Target, shikimate kinase from Bacteroidota: MQVFIIGFMGSGKTTVGKKLANKLEIPFYDLDNLIEDKEQQSISSIFETRGENAFREIENQRLRDFSGSDHYVLSTGGGTPVFHGNIDWMLANGVVVYLQAEPAFLASRLKNEKSKRPLIAGKNDEELKAFIDEMLEKREPYYKRAHFEIPAKGLNAQKLNELATTLTTQYPHRQTPR

Starting design, a 77-residue minibinder: MFDDFMRPMDRAARDNREARELLRRFRRAYERGDIDEALEAARDLLRLFSGSGDSRDGREARRALRSFFDFFVDFFR

Predicted structure:
């Protein structure tokens, strides 16, 4: 069973991915951590010194390293599905789950971080929501290609159990890539 | 604040026409929410300020630009 978690920052991909992997009794991986471990530098440093194009190539390569891998849940970056045909590859190599969140929900989850993030510190609730909405519009078409779309708002242990059961029932023998 | 964030770059660009043009592109892109263009402009600015020696204004501008990349990575990667 290979599961990819996609969705915007603040949707809870890592937390949900870890819980789902635990329910499925398979390993959890975070693509951003794998990139930083392999490159021996932070993603921020990669953007700064090498640019976005280099980061997206590295991201693509680290994603494709899962080819032929056994069972896992992999949380991806918010931009991962947008570049280098990664969404097509993920759809062909596993089950893609989109954690859907409205701009208002994402804004409420980021509120406690405003004092730590200078570029959003001066934004009121409506400005933050509009900022997120504009960023999300470019990515939503890729997220909507997922096999499953589940709301991040109100997600609980029961709904995660239902998802795990659905995955096990509908994809019982998902194995190594072809 | 965004103005406080921009101030070191405004100082570093004072006598550099290319830096001032890139800074106008960055400001406009950021205000419109065009993050791809803002990232491109920010990277070009960082490259420009890194190549011009190790002045205090240049160091402060680079630090400000790195905080923008941290924000993008934390928020949109």

The binder meets the kinase chiefly through its fourth helix and C-terminus. On one side of the site lie the target's Ile43, Ser44, Phe47 and Glu48; on the other, its Arg117 to Ile120 stretch and the hydrophobic Met9, Leu110, Phe131 and Met135. All structures here are models, and every outcome is computed from them rather than measured. Each candidate carries replacements in the binder and is compared with the incumbent, the best design so far.

## Candidate 1: Arg43Gln/Phe68His

With Arg43Gln/Phe68His, the binder is predicted to perform much like the incumbent. In helix 3, Arg43 rests against the target's Gly51, whereas glutamine only grazes that region. In helix 4, histidine preserves the contact of Phe68 with the target's Leu119, suggesting that a more polar ring can serve there. The starting design stays.

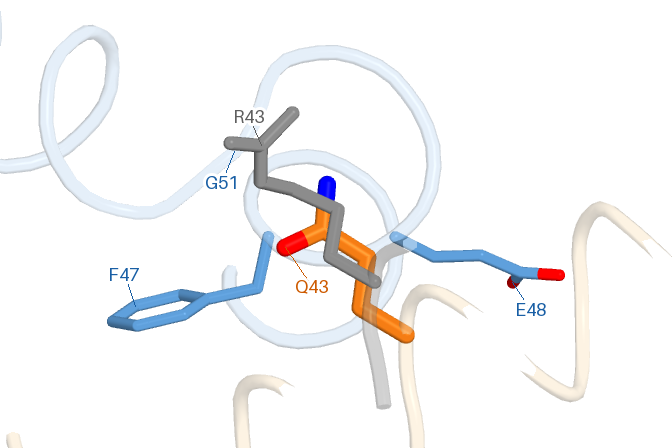
Arg43Gln beside the target's Phe47, Glu48 and Gly51, with the old side chain gray, the new one orange and target residues blue. Only one of the repeated predictions is pictured each time, with dashes for its possible hydrogen bonds; the text counts only contacts that most of the models share.

## Candidate 2: Asp34Phe/Phe75Glu

Carrying Asp34Phe/Phe75Glu, the binder is expected to bind less readily, and the pair is dropped. No reliable pose emerges, so only the old contacts offer clues. The loop residue Asp34 forms a salt bridge with the target's Lys138, and Phe75 in helix 4 lies against its Met9 and Leu110. Losing the bridge or placing a charge among hydrophobic groups could each be costly.

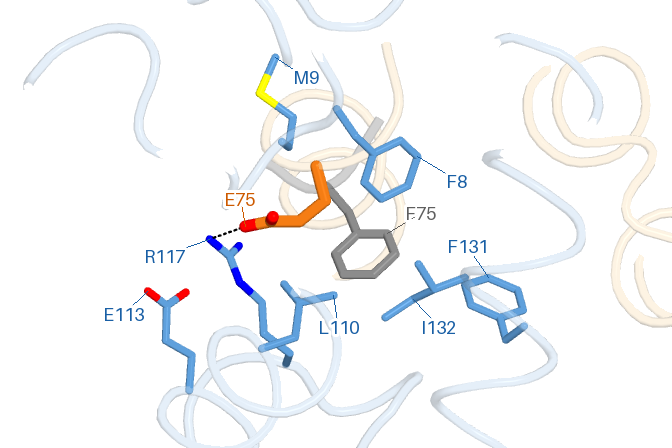
Phe75Glu with the target's Phe8, Met9, Leu110, Phe131 and neighbouring residues.

## Candidate 3: Ser67Glu/Phe72Tyr

The Ser67Glu/Phe72Tyr variant is predicted to bind more tightly and becomes the incumbent. Both positions lie in helix 4. Tyrosine retains the packing of Phe72 on the target's Phe47 and adds a hydrogen bond to its Glu52. Where Ser67 has no stable contact, glutamate brushes the target's Lys116 to Leu119. The new hydrogen bond and an acid near basic residues are both plausible contributors.

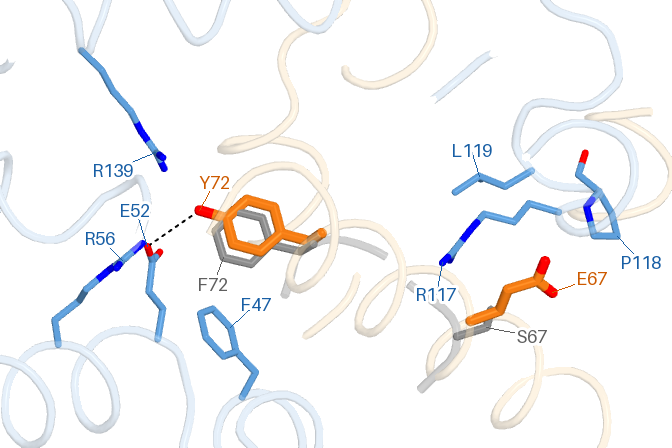
Phe72Tyr and Ser67Glu with the target's Phe47, Glu52, Arg117, Pro118 and Leu119.

## Candidate 4: Met1Ser/Asp70Lys

Upon Met1Ser/Asp70Lys, the complex is predicted to form less readily, and the incumbent stands. The N-terminal residue is marginal to the interface in either form. Asp70 in helix 4, however, hydrogen-bonds to the target's Ser44. Lysine gives up that bond and brings a positive charge near the target's Arg117, making it the likelier source of the loss.

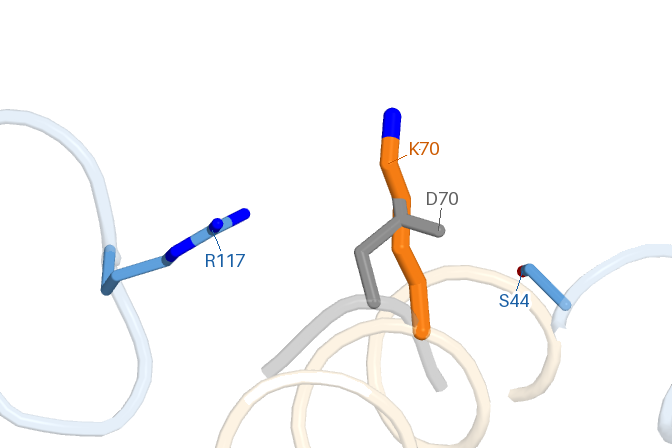
Asp70Lys between the target's Ser44 and Arg117.

## Candidate 5: Leu46Ser/Val73Ala

With Leu46Ser/Val73Ala, predicted affinity rises sharply, and both replacements are carried forward. In helix 3, serine keeps the contact of Leu46 with the target's Glu48 and adds a hydrogen bond, which suits a carboxylate partner. In helix 4, alanine touches the same target residues as valine: Ile43, Ser44 and Phe47.

The binder's Arg43 also gains hydrogen bonds to the backbone of the target's Phe47 and Glu48, while its Tyr30 loses contacts across the site. The smaller side chains may let the binder settle closer to the helix bearing Phe47, though their shares cannot be separated.

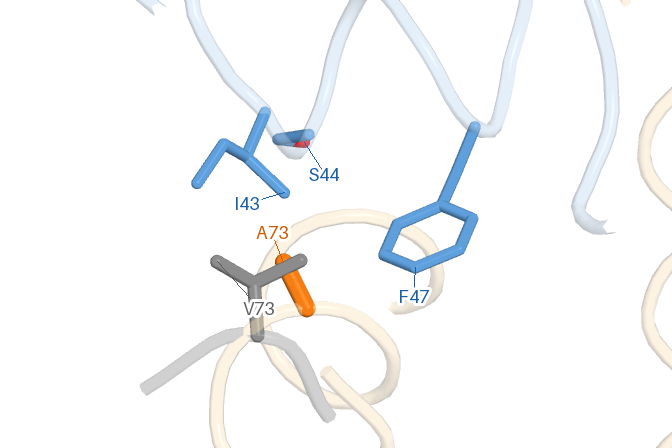
Val73Ala against the target's Ile43, Ser44 and Phe47.

## Candidate 6: Tyr30Val/Arg43Asn

Tyr30Val/Arg43Asn underperforms the incumbent in the prediction and is set aside. Valine in helix 2 still touches the target's Leu119. Arg43 now hydrogen-bonds to the target's backbone at Phe47, Glu48 and Thr49, but the shorter asparagine reaches only Phe47, and the binder's Ser46 loses its hold on Glu48. Arginine may matter more than in the first candidate because this network has since formed.

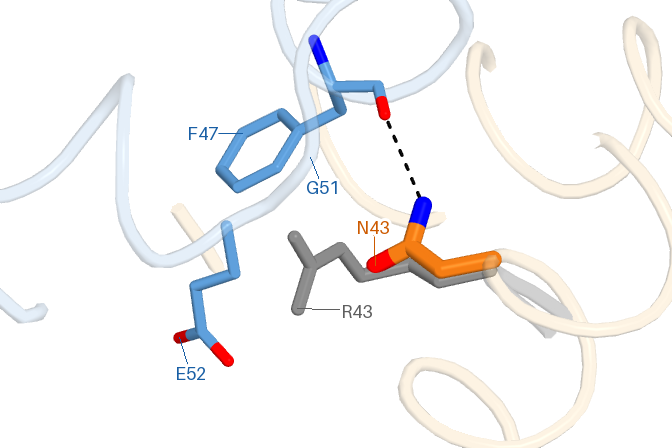
Arg43Asn near the target's Phe47, Gly51 and Glu52, with the old binder laid onto the new pose.

## Candidate 7: Asp70Glu/Arg77Glu

Bearing Asp70Glu/Arg77Glu, the binder is expected to bind far less readily, so neither is kept. The C-terminal Arg77 forms a salt bridge with the target's Asp32 and lies along its Ile43, Phe47 and Phe55. Glutamate loses that packing and sets like charges together. Glu70, although still acidic, loses the hydrogen bonds of Asp70 to the target's Ser44 and its salt bridge to Arg117, suggesting that length matters as well as charge.

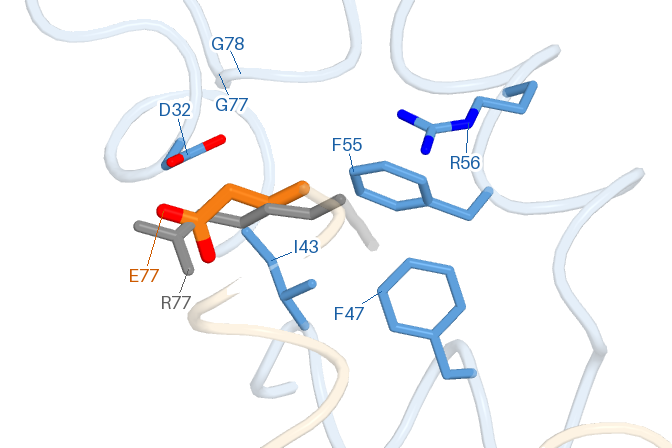
Arg77Glu with the target's Asp32, Ile43, Phe47, Phe55 and Arg56.

## Candidate 8: Ser46Arg/Phe69Asn

The Ser46Arg/Phe69Asn variant is predicted to bind much less tightly and is discarded. Arginine trades the hydrogen bond of Ser46 for a salt bridge with the target's Glu48. In helix 4, asparagine replaces a ring resting on Glu48 and bonds to the target's backbone at Ser44 and Glu48. These contacts look favorable and do not explain the loss, although the binder's Arg43 and Asp70 each give up a hydrogen bond.

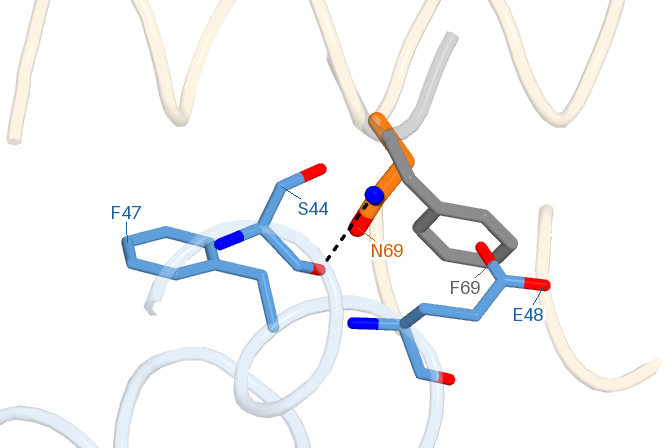
Phe69Asn beside the target's Ser44, Phe47 and Glu48.

## Candidate 9: Gly53Pro/Phe71Asp

Upon Gly53Pro/Phe71Asp, the modelled complex forms about as readily, leaving the incumbent in place. Loop position 53 stays clear of the target. Phe71 in helix 4 packs against the target's Leu119, Ile120 and Phe131; aspartate instead forms a salt bridge with its Arg117 and a hydrogen bond to the Leu119 backbone. These polar contacts may offset the lost hydrophobic ones.

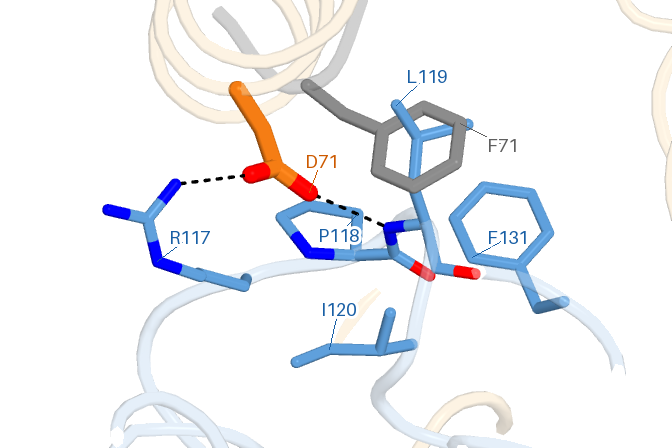
Phe71Asp with the target's Arg117 to Ile120 and Phe131.

## Candidate 10: Ile35Tyr

With Ile35Tyr, predicted affinity increases, and this candidate becomes the incumbent. Ile35 in helix 3 has no lasting target contact at this stage, whereas the longer tyrosine reaches the target's Phe131. The binder's Phe75 also gains contact with the target's Phe8. The benefit belongs to this single replacement, probably because added aromatic packing outweighs the salt bridges lost by the binder's Glu67 and Asp74.

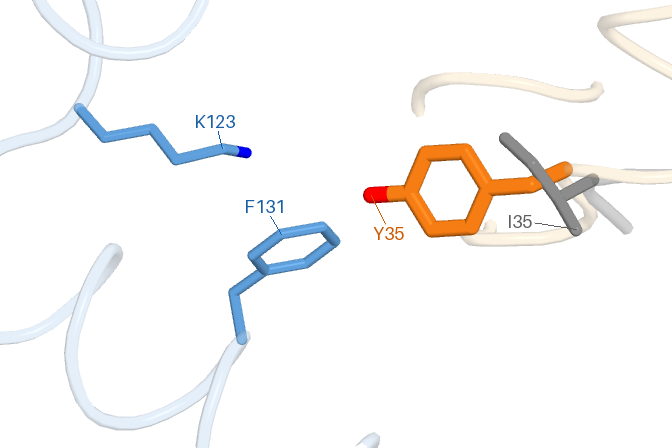
Ile35Tyr near the target's Lys123 and Phe131.

## Candidate 11: Phe71Met/Phe76Gln

Phe71Met/Phe76Gln falls far short of the incumbent in the prediction and is rejected. Met71 keeps contact with the target's Leu119 but not its Phe131. At the end of helix 4, Gln76 makes backbone hydrogen bonds to the target's Arg56 and Arg139 but lacks the packing of Phe76 on Phe131 and Met135. Removing both rings from this hydrophobic patch probably costs more than polar bonds can repay.

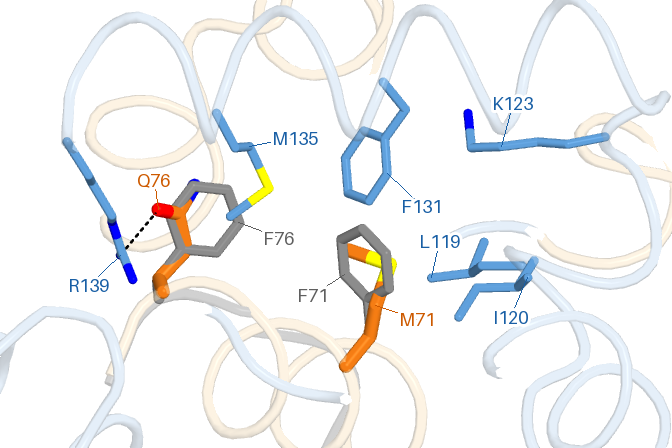
Phe76Gln and Phe71Met with the target's Leu119, Phe131, Met135 and Arg139.

## Candidate 12: Phe26Trp/Phe71Ser

Carrying Phe26Trp/Phe71Ser, the binder is expected to bind less readily, and the incumbent remains. Position 26 in helix 2 has no steady target contact with either ring. Ser71 touches the target's Arg117 and bonds to the Leu119 backbone, but gives up packing on Leu119 and Phe131. Unlike the earlier aspartate, it has no salt bridge in compensation, though an indirect effect of tryptophan is also possible.

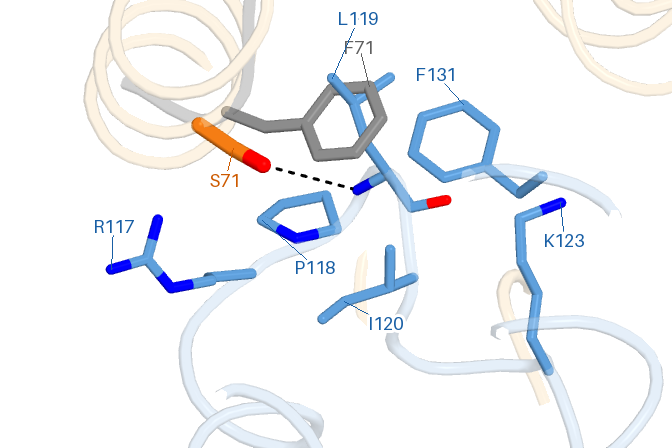
Phe71Ser with the target's Arg117 to Ile120, Lys123 and Phe131.

## Candidate 13: Phe5Ile/Tyr30Phe

The Phe5Ile/Tyr30Phe variant is predicted to bind about as tightly as the incumbent and is not adopted. In helix 1, isoleucine keeps the contact of Phe5 with the target's Leu119 and adds Pro118. Phe30 rests on Leu119, which Tyr30 only skims. This edge of the site seems to accept various hydrophobic shapes.

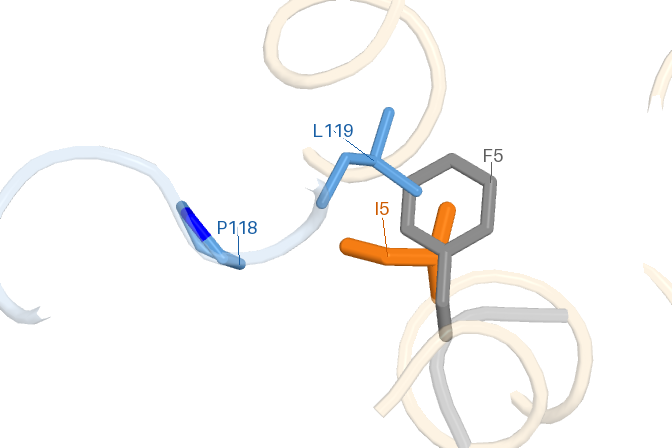
Phe5Ile against the target's Pro118 and Leu119.

## Candidate 14: Asp36Phe

Upon Asp36Phe, the complex is predicted to form about as readily, so aspartate stays. Asp36 in helix 3 sits near the like charge of the target's Glu52, and phenylalanine packs against that residue instead. The repulsion may be mild, or a nonpolar ring beside a carboxylate may be no better a match.

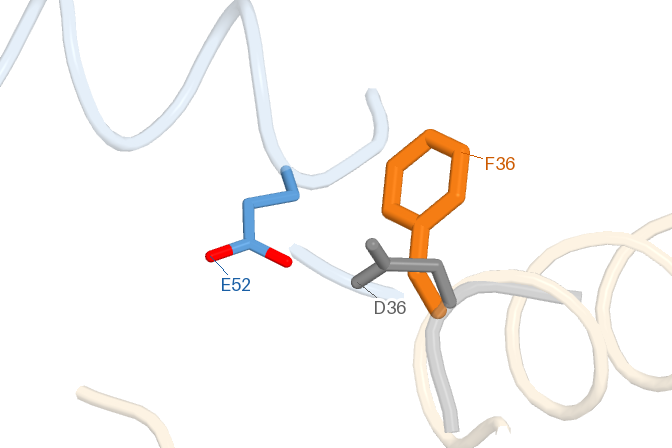
Asp36Phe beside the target's Glu52.

## Candidate 15: Phe68Gln/Phe75Met

With Phe68Gln/Phe75Met, predicted affinity drops steeply, and the pair is not retained. Gln68 still touches the target's Leu119 and adds Pro118. Phe75 by now nestles among the target's Phe8, Met9, Leu110, Ile120, Phe131 and Met135. Methionine loses Ile120, Met135 and a backbone hydrogen bond to the target's Arg139. A flexible chain probably fills this pocket less well than a ring, though glutamine may share responsibility.

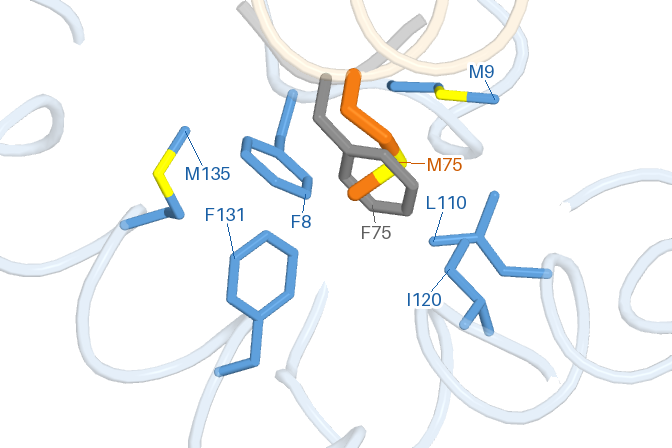
Phe75Met among the target's Phe8, Met9, Leu110, Ile120, Phe131 and Met135.

## Candidate 16: Tyr35Lys/Phe69Met

Tyr35Lys/Phe69Met is predicted to underperform the incumbent by a wide margin and is set aside. The model cannot place this binder reliably, so its new contacts are unknown. The replacements remove the ring of Tyr35 from the target's Phe131 and that of Phe69 from its Glu48, plausibly weakening both sides of the site.

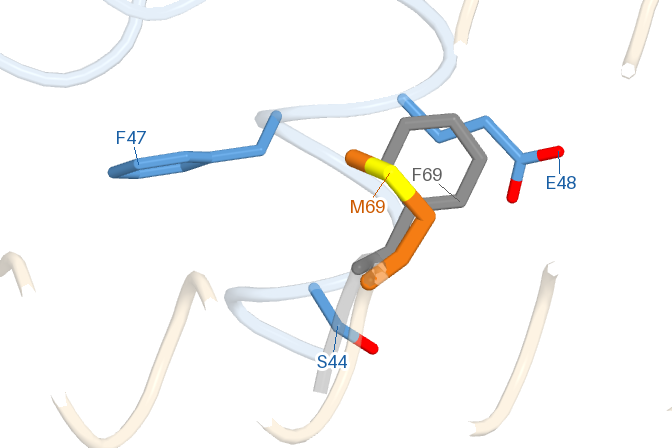
Phe69Met with the target's Ser44, Phe47 and Glu48.

## Candidate 17: Phe2Ser/Tyr72Ser

Bearing Phe2Ser/Tyr72Ser, the binder is expected to bind far less readily, and the incumbent holds. In helix 1, Ser2 loses the contact of Phe2 with the target's Leu119. Ser72 still touches the target's Phe47 but no longer reaches Glu52, and the binder's Arg43 and Ala73 lose interactions with Phe47. A hydroxyl at position 72 appears to need the ring's reach, although the loss at position 2 may contribute.

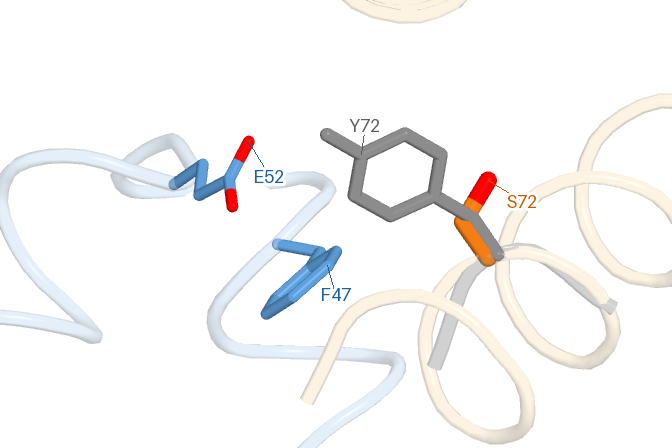
Tyr72Ser beside the target's Phe47 and Glu52.

## The final design

The best design is candidate 10, which combines Ile35Tyr/Leu46Ser/Ser67Glu/Phe72Tyr/Val73Ala. It is predicted to bind far better than the starting design, with a confidently modelled interface.

Final sequence: MFDDFMRPMDRAARDNREARELLRRFRRAYERGDYDEALEAARDLSRLFSGSGDSRDGREARRALREFFDFYADFFR

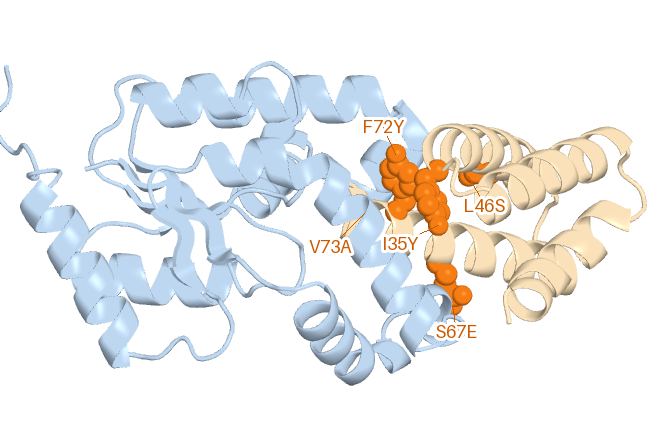
The whole final complex, with the target pale blue, the binder pale orange and side chains that differ from the start as orange spheres.

The predictions favor an interface carried by the binder's fourth helix and C-terminus, supported by helix 3. The target's hydrophobic region around Phe131 and Met135 is best met by aromatic residues: Phe75, Phe76 and Tyr35. Around the target's Phe47, Glu48 and Glu52, the favored combination is Phe69 and Tyr72, small residues at positions 46 and 73, and Arg43 reaching the target's backbone. Asp70 suits the target's Ser44, and Arg77 complements its Asp32.

Binder positions 5, 30 and 36 appear more permissive, and position 71 accepts aspartate as well as phenylalanine. The predictions discourage removing the rings at 69, 72, 75 and 76, lengthening Asp70 or reversing its charge, and placing an acid at 77, although each of these was tested only alongside a second replacement.